The target was the lichenan-specific phosphotransferase enzyme IIA component, part of a bacterial sugar uptake system. The site was a long, largely helical surface, which the binder, a 75-residue miniprotein, covered with two helices.

Target sequence: MMTTAEQIPFQLILNSGNARSFAMEALQFAKQGKMAEADEAMAKAKEAINEAHHFQTELIQSEARGEKTEISVLLIHAQDHLMNAITVKELAAEFIDLYKKLEAKGE

Starting binder: HKLNKKERATARKLLREAEAMEVELNKVLATLQREEREEGSSKIKEFLRFSQEETRKGIAITKSLIQTTKDLLAL

The predicted pose of the binder on its target:
Amino acid sequence: MMTTAEQIPFQLILNSGNARSFAMEALQFAKQGKMAEADEAMAKAKEAINEAHHFQTELIQSEARGEKTEISVLLIHAQDHLMNAITVKELAAEFIDLYKKLEAKGE
Amino acid sequence: HKLNKKERATARKLLREAEAMEVELNKVLATLQREEREEGSSKIKEFLRFSQEETRKGIAITKSLIQTTKDLLAL
Repeated sequence: MMTTAEQIPFQLILNSGNARSFAMEALQFAKQGKMAEADEAMAKAKEAINEAHHFQTELIQSEARGEKTEISVLLIHAQDHLMNAITVKELAAEFIDLYKKLEAKGE
Repeated sequence: HKLNKKERATARKLLREAEAMEVELNKVLATLQREEREEGSSKIKEFLRFSQEETRKGIAITKSLIQTTKDLLAL
């Protein structure tokens, strides 16, 4: 059985994945010219990253208290997912800005 | 819509960043696969498998970003 502390790395990875999915959803809306929906999806991506940061803080504090060697391995991999999600969101934002500029020119 | 010179430079930068991310994620995936093979704990194996699946999703997303950028540059 997994304890609450053991579930924190899974929650970090899960929220990171949600952020990636929301960012890609936003990009698809921007490609379709649905800019308000793109902004809403990007806000959800940001919210998911904030959730992942919360779990990252919990995981780091648990590691600092010396709670279980296994947490160090889980922390490393969970942090990789958060960094990837942040990068995906930032790239998606740059593409959305490009599509917004292209949409404005097409008027 | 055709990208202007500045927009094309931005798209090329984004393409290189996405390509670098794909390389890194494939390295992460390979590391996770090796760690899973070597791991004795079924609980940690389960975490490593979950991490692999999320990494594969990240790779797929990255490939989509790469293709999107190439499509923009082809205009």

At one end of the site, target Phe95, Leu98, Tyr99 and Leu102 met residues near the binder's termini. Target Arg20, Met24, Val88 and Leu91 formed the middle, and Phe10, Ile13, Leu74, His77 and His81 lay toward the other end.

All structures and effects described here came from computation, and none was measured experimentally. Each variant was made from and compared with the parent, meaning the best design up to that point. Substitutions always refer to the binder.

## Variant 1: p.Glu7Ser/p.Ala18Gly/p.Leu65Phe

Binder Glu7 lay against target Leu98 and formed a salt bridge with Lys105, binder Ala18 grazed target Leu91, and binder Leu65 sat among target Met24, Leu91 and Phe95. The triple substitution underperformed in silico, and no reliable complex was obtained. A lost charge pair, a helix loosened by glycine or crowding by phenylalanine could each have contributed.

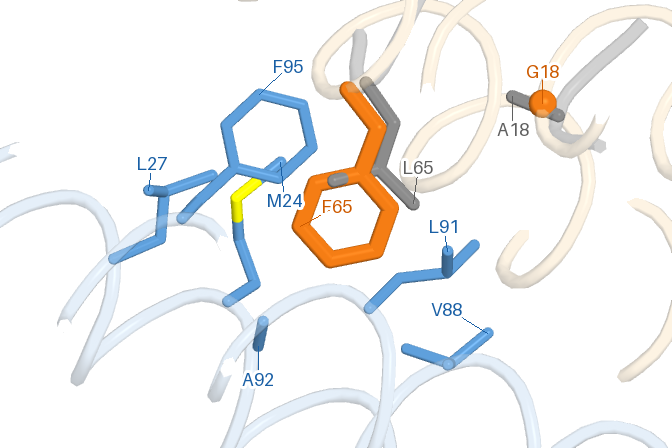
Substitutions p.Leu65Phe and p.Ala18Gly near target Met24, Leu91 and Phe95, with old side chains gray, new ones orange and target residues blue. Only one of the repeated predictions is pictured each time, with dashes for its possible hydrogen bonds; the discussion ignores those that don't recur across predictions.

## Variant 2: p.Phe47Ile

Phe47, in the binder's second helix, contacted target Pro9, Phe10, Ile13, Leu74 and His77. With isoleucine there, the modelled interface improved, and this variant became the parent.

Ile47 touched just target Glu6 and Leu74, but binder Glu35, Leu48 and Thr68 gained packing against target His77, Leu74 and Tyr99, respectively. Some contacts disappeared, including the salt bridge from binder Lys43 to target Glu6. The smaller side chain may have let the whole binder settle differently, so a residue's own contacts can be a poor guide to its value.

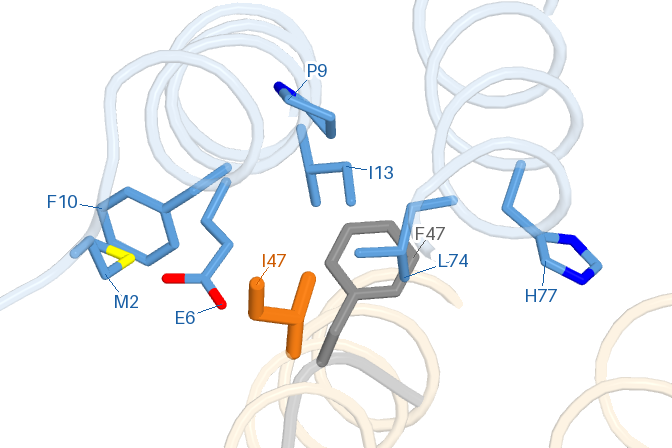
Substitution p.Phe47Ile among target Glu6, Phe10, Ile13, Leu74 and His77.

## Variant 3: p.Asn4Gly/p.Glu17Phe/p.Leu25Ile

Asn4, in the binder's opening loop, skimmed target Lys105. In its first helix, Glu17 rested on target Leu91 and Leu25 just reached target Asn84. Computed binding went down with these substitutions.

Phe17 contacted target Thr87 and Leu91, but binder Met21 left target Val88, and binder Lys2 lost a backbone hydrogen bond to target Lys105. Those losses may have outweighed the added packing, though no single substitution could be blamed.

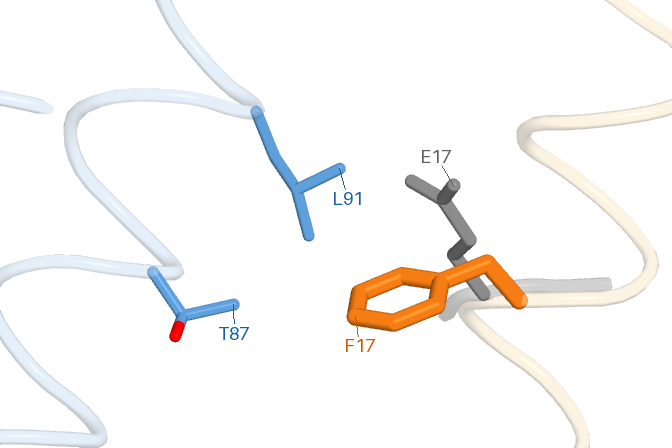
Substitution p.Glu17Phe beside target Thr87 and Leu91.

## Variant 4: p.Ser51Asp

Ser51, in the binder's second helix, engaged target His81 through side-chain and backbone hydrogen bonding. Aspartate was predicted to be very harmful. The binder could no longer be placed with confidence, perhaps because a larger, charged group fitted poorly where a small hydroxyl had been.

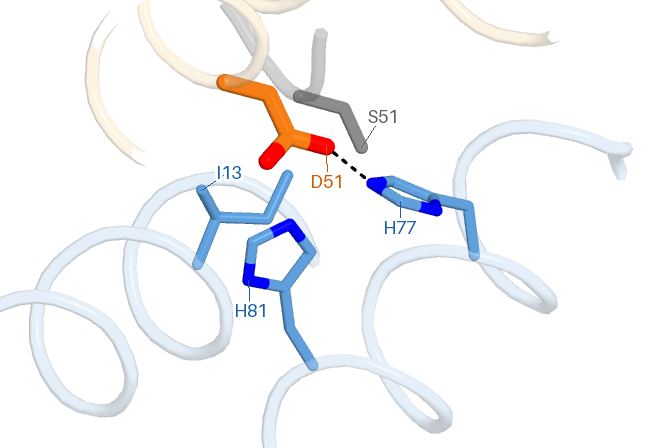
Substitution p.Ser51Asp with target Ile13, His77 and His81.

## Variant 5: p.Glu7Asn

Glu7, early in the binder's first helix, touched target Leu98 and paired with the positive charge of Lys105. The modelled interface deteriorated when asparagine replaced it.

Asn7 kept the leucine contact but lost the salt bridge, and binder Lys2 also lost its hydrogen bond to target Lys105. Glutamate's charge and reach probably helped secure this end of the binder.

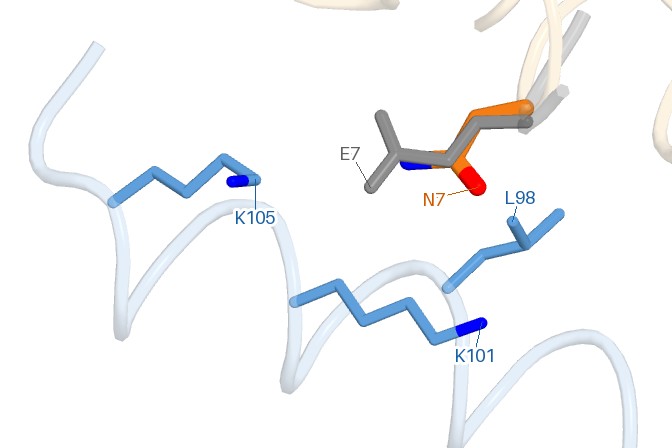
Substitution p.Glu7Asn near target Leu98, Lys101 and Lys105.

## Variant 6: p.Met21Asn

From the middle of the first helix, binder Met21 stretched across target Thr87, Val88 and Leu91. The asparagine variant underperformed its parent in silico.

Asn21 gave up that patch and hydrogen-bonded to target Asn84. A polar group must shed water to make such a bond, so the gain was probably too small to replace methionine's nonpolar packing.

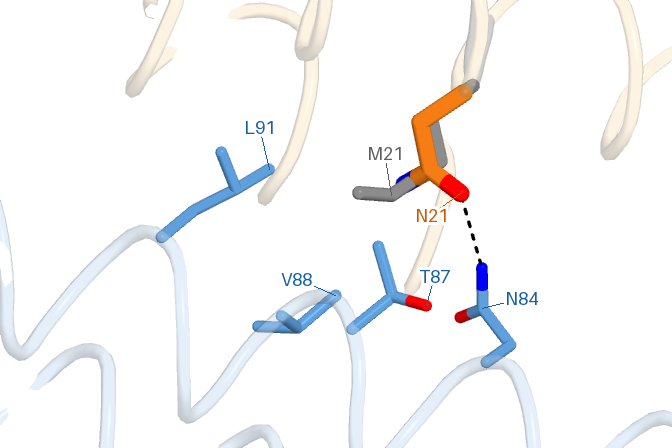
Substitution p.Met21Asn with target Asn84, Thr87, Val88 and Leu91.

## Variant 7: p.Thr10Tyr

Thr10, in the binder's first helix, had no consistent contact with the target. Tyrosine sent computed binding sharply down.

Tyr10 lay against target Glu94 and hydrogen-bonded to it, while binder Glu17 lost its contact with target Leu91. The ring may have displaced the helix, but the contacts did not explain so large a decline.

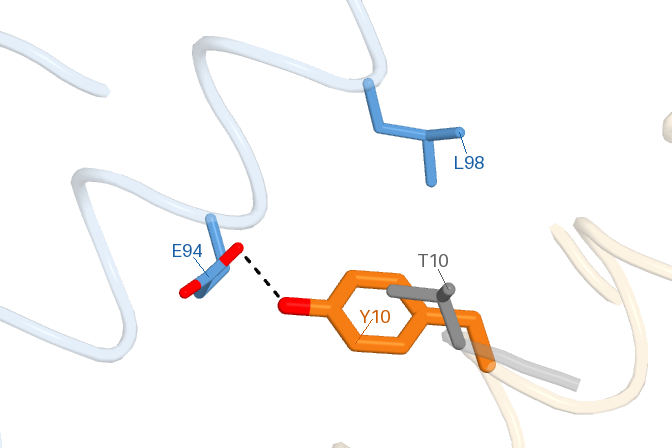
Substitution p.Thr10Tyr beside target Glu94 and Leu98.

## Variant 8: p.Thr55Leu

Thr55, one turn beyond Ser51 on the binder, only brushed target His81. The modelled interface deteriorated severely with leucine, leaving no dependable bound arrangement. Light contact need not mean spare room, and the longer side chain may have crowded the histidine.

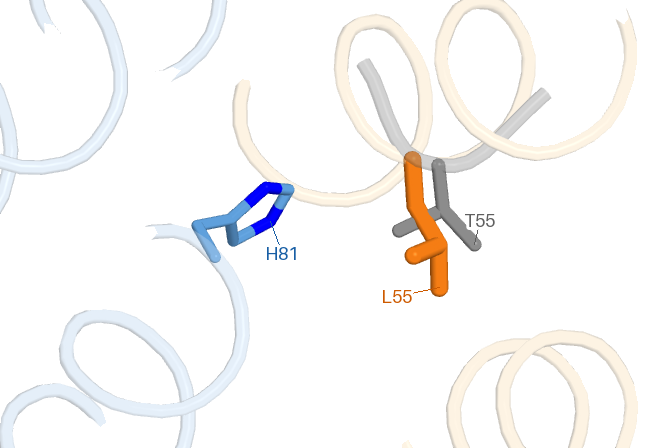
Substitution p.Thr55Leu next to target His81.

## Variant 9: p.Leu14Tyr

Leu14, in the binder's first helix, nestled against target Glu94 and Phe95. Replacing it with tyrosine was predicted to be highly harmful, and the binder's position became uncertain. A long, rigid ring with a polar tip probably could not use the space that suited leucine.

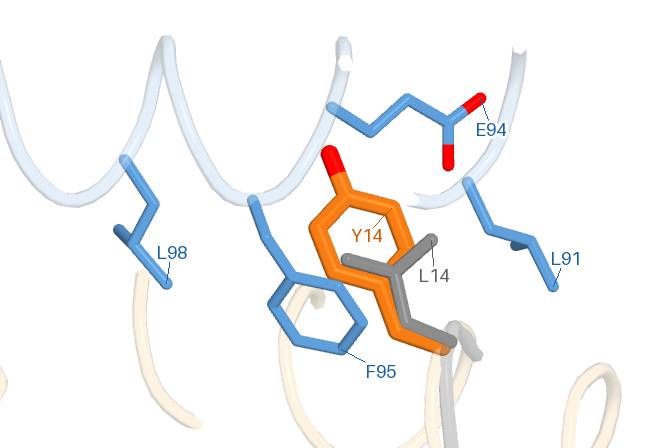
Substitution p.Leu14Tyr among target Leu91, Glu94, Phe95 and Leu98.

## Variant 10: p.Ser64Trp

Ser64, in the binder's second helix, made glancing contact with target Met24 and Gln28. Tryptophan was predicted to be harmless but no better, and the parent was kept.

Trp64 covered target Met24, Leu27 and Lys31. However, binder Leu65 lost its packing against that methionine, and binder Thr68 its hydrogen bond to that lysine. The ring seemingly took over its neighbors' partners for no net gain.

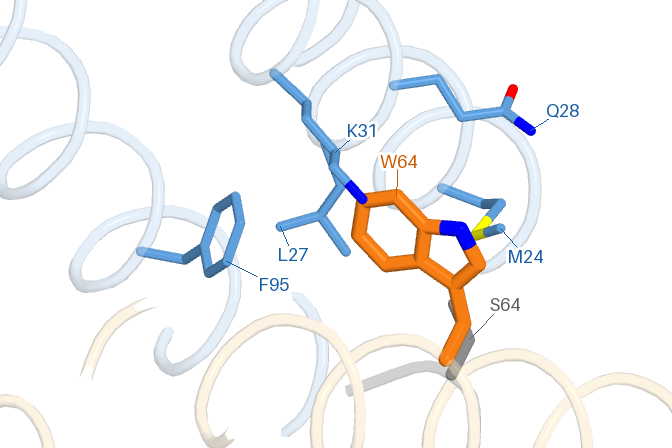
Substitution p.Ser64Trp with target Met24, Leu27, Gln28 and Lys31.

## Variant 11: p.Lys13Arg

Lys13, in the binder's first helix, had no lasting partner on the target. With arginine, computed binding went up greatly, giving a new parent that also carried p.Phe47Ile.

Arg13 formed a salt bridge with target Glu94, while binder Glu7 gained contact with target Lys101 and binder Ile61 with target Val88. Since the charge was unchanged, the likely advantage was geometric: arginine reaches farther, and its flat guanidinium group pairs well with a carboxylate.

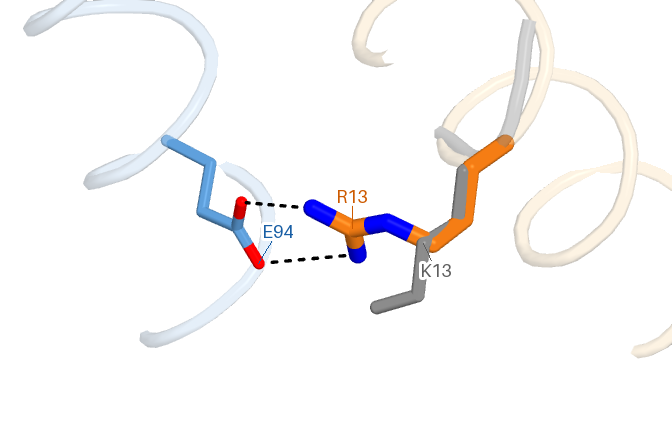
Substitution p.Lys13Arg beside target Glu94.

## Variant 12: p.Met21Asn

In the new parent, binder Met21 rested on target Thr87 and Val88. Asparagine underperformed in silico here by a wide margin.

Asn21 again traded packing for a hydrogen bond to target Asn84, and the recently gained contacts with target Lys101 and Val88 vanished. The decline in both backgrounds suggested a real preference for a long nonpolar side chain here.

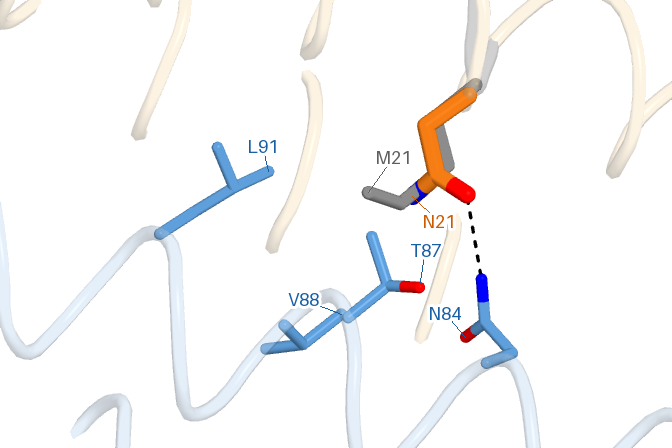
Substitution p.Met21Asn near target Asn84, Thr87, Val88 and Leu91.

## Variant 13: p.Ala11Trp/p.Phe50Val/p.Leu72Tyr

Ala11, in the binder's first helix, grazed target Leu98. In its second, Phe50 covered target Phe10, Ile13 and Leu14, and Leu72 met target Phe95 and Tyr99. Together, the substitutions made the modelled interface deteriorate markedly.

Trp11 reached target Phe95 and Leu98, but Val50 retained only target Phe10, and Tyr72 merely skimmed target Leu102. Binder Lys2, Leu3 and Glu7 also lost contacts. Poorer packing at both ends of the site was a plausible cause, although the individual effects could not be separated.

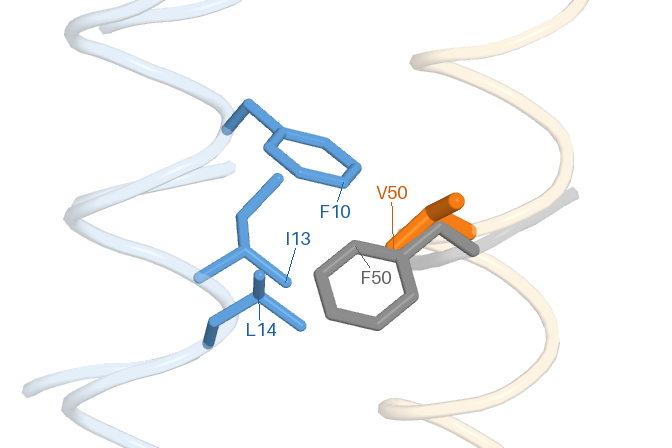
Substitution p.Phe50Val with target Phe10, Ile13 and Leu14.

## Variant 14: p.Ser51Asp

Binder Ser51 was still hydrogen-bonded to target His81 in the parent carrying Arg13. Computed binding went down steeply with aspartate.

This time a complex could be modelled. Asp51 touched target Ile13 and hydrogen-bonded to His81, as did binder Thr55, but the backbone hydrogen bond was gone. Both aspartate variants suggested that this spot accommodated a small neutral group much better than a carboxylate, which is costly to bury.

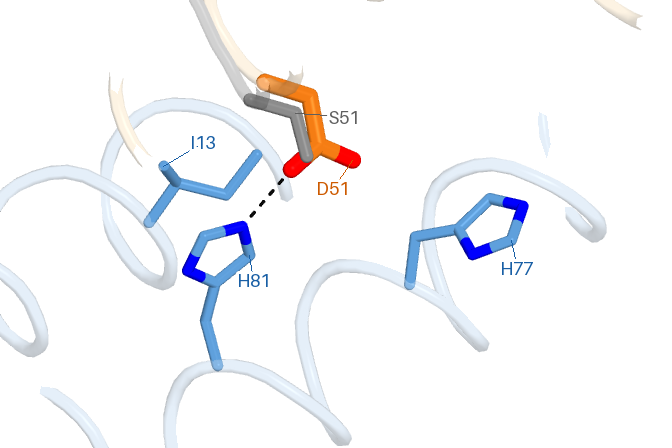
Substitution p.Ser51Asp near target Ile13, His77 and His81.

## Variant 15: p.Glu24Trp/p.Ile61Asp/p.Thr69Ala

Glu24, in the binder's first helix, made no persistent target contact. In its second, Ile61 lay against target Arg20, Met24 and Val88, and Thr69 against target Phe95. The combination outperformed the parent in silico and replaced it.

Trp24 settled onto target Asp80 and Asn84. Asp61 stayed against target Arg20 and Met24 and added a salt bridge to the arginine, while binder Leu65 took over target Val88. Ala69 still touched target Phe95. The added surface and the new charge pair were both plausible contributors, but no substitution was tested alone.

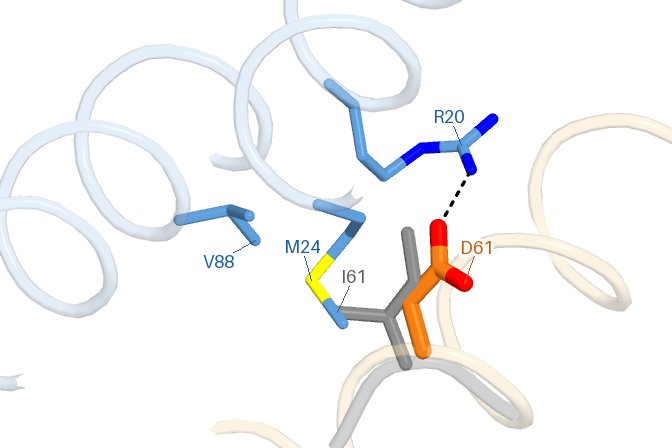
Substitution p.Ile61Asp among target Arg20, Met24 and Val88.

## Variant 16: p.Asn4Asp

Asn4, in the binder's opening loop, lay at the fringe of target Lys105. Aspartate left computed binding essentially unchanged and was not carried forward. Asp4 remained only marginally in contact with the lysine, probably too loosely for the opposite charges to matter.

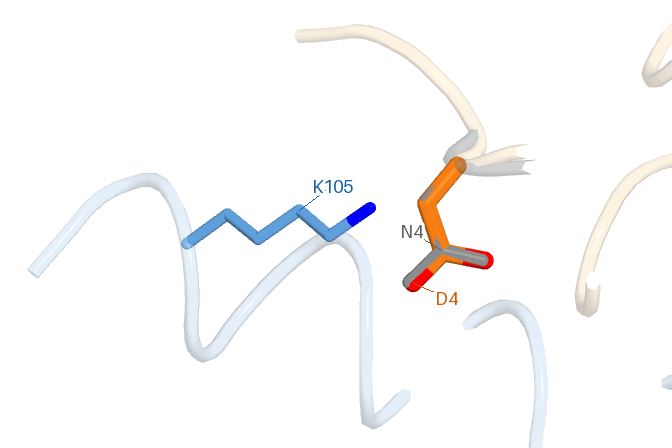
Substitution p.Asn4Asp beside target Lys105.

## The best design

Variant 15 ranked highest, far outperforming the starting binder in silico, and its interface was predicted with confidence. It carried p.Lys13Arg/p.Glu24Trp/p.Phe47Ile/p.Ile61Asp/p.Thr69Ala.

Final binder: HKLNKKERATARRLLREAEAMEVWLNKVLATLQREEREEGSSKIKEILRFSQEETRKGIADTKSLIQTAKDLLAL

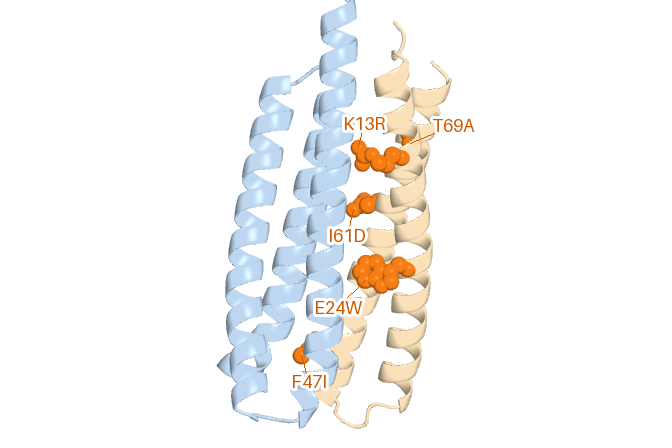
The whole final complex, with the target pale blue, the binder pale orange and side chains that differ from the start as orange spheres.

## What the target wanted

The predictions favored a nonpolar strip of well-fitting side chains. Binder Leu14, Leu65 and Leu72 surrounded target Phe95, binder Met21 lay on target Thr87, and binder Phe50 covered target Phe10, Ile13 and Leu14. At binder position 47, beside target Leu74, isoleucine was preferred to phenylalanine.

Along that strip, they favored polar groups with suitable reach: binder Arg13 for target Glu94, binder Glu7 for target Lys105, and a small, neutral binder Ser51 for target His81. Binder Glu54 and Asp61 both paired with target Arg20, although Asp61 was supported only in combination with Trp24 and Ala69.

The predictions argued against tyrosine at binder positions 10 and 14, leucine at 55, aspartate at 51, and asparagine at 7 or 21. New contacts alone were no assurance of better computed binding, and each had to be weighed against the contacts it displaced.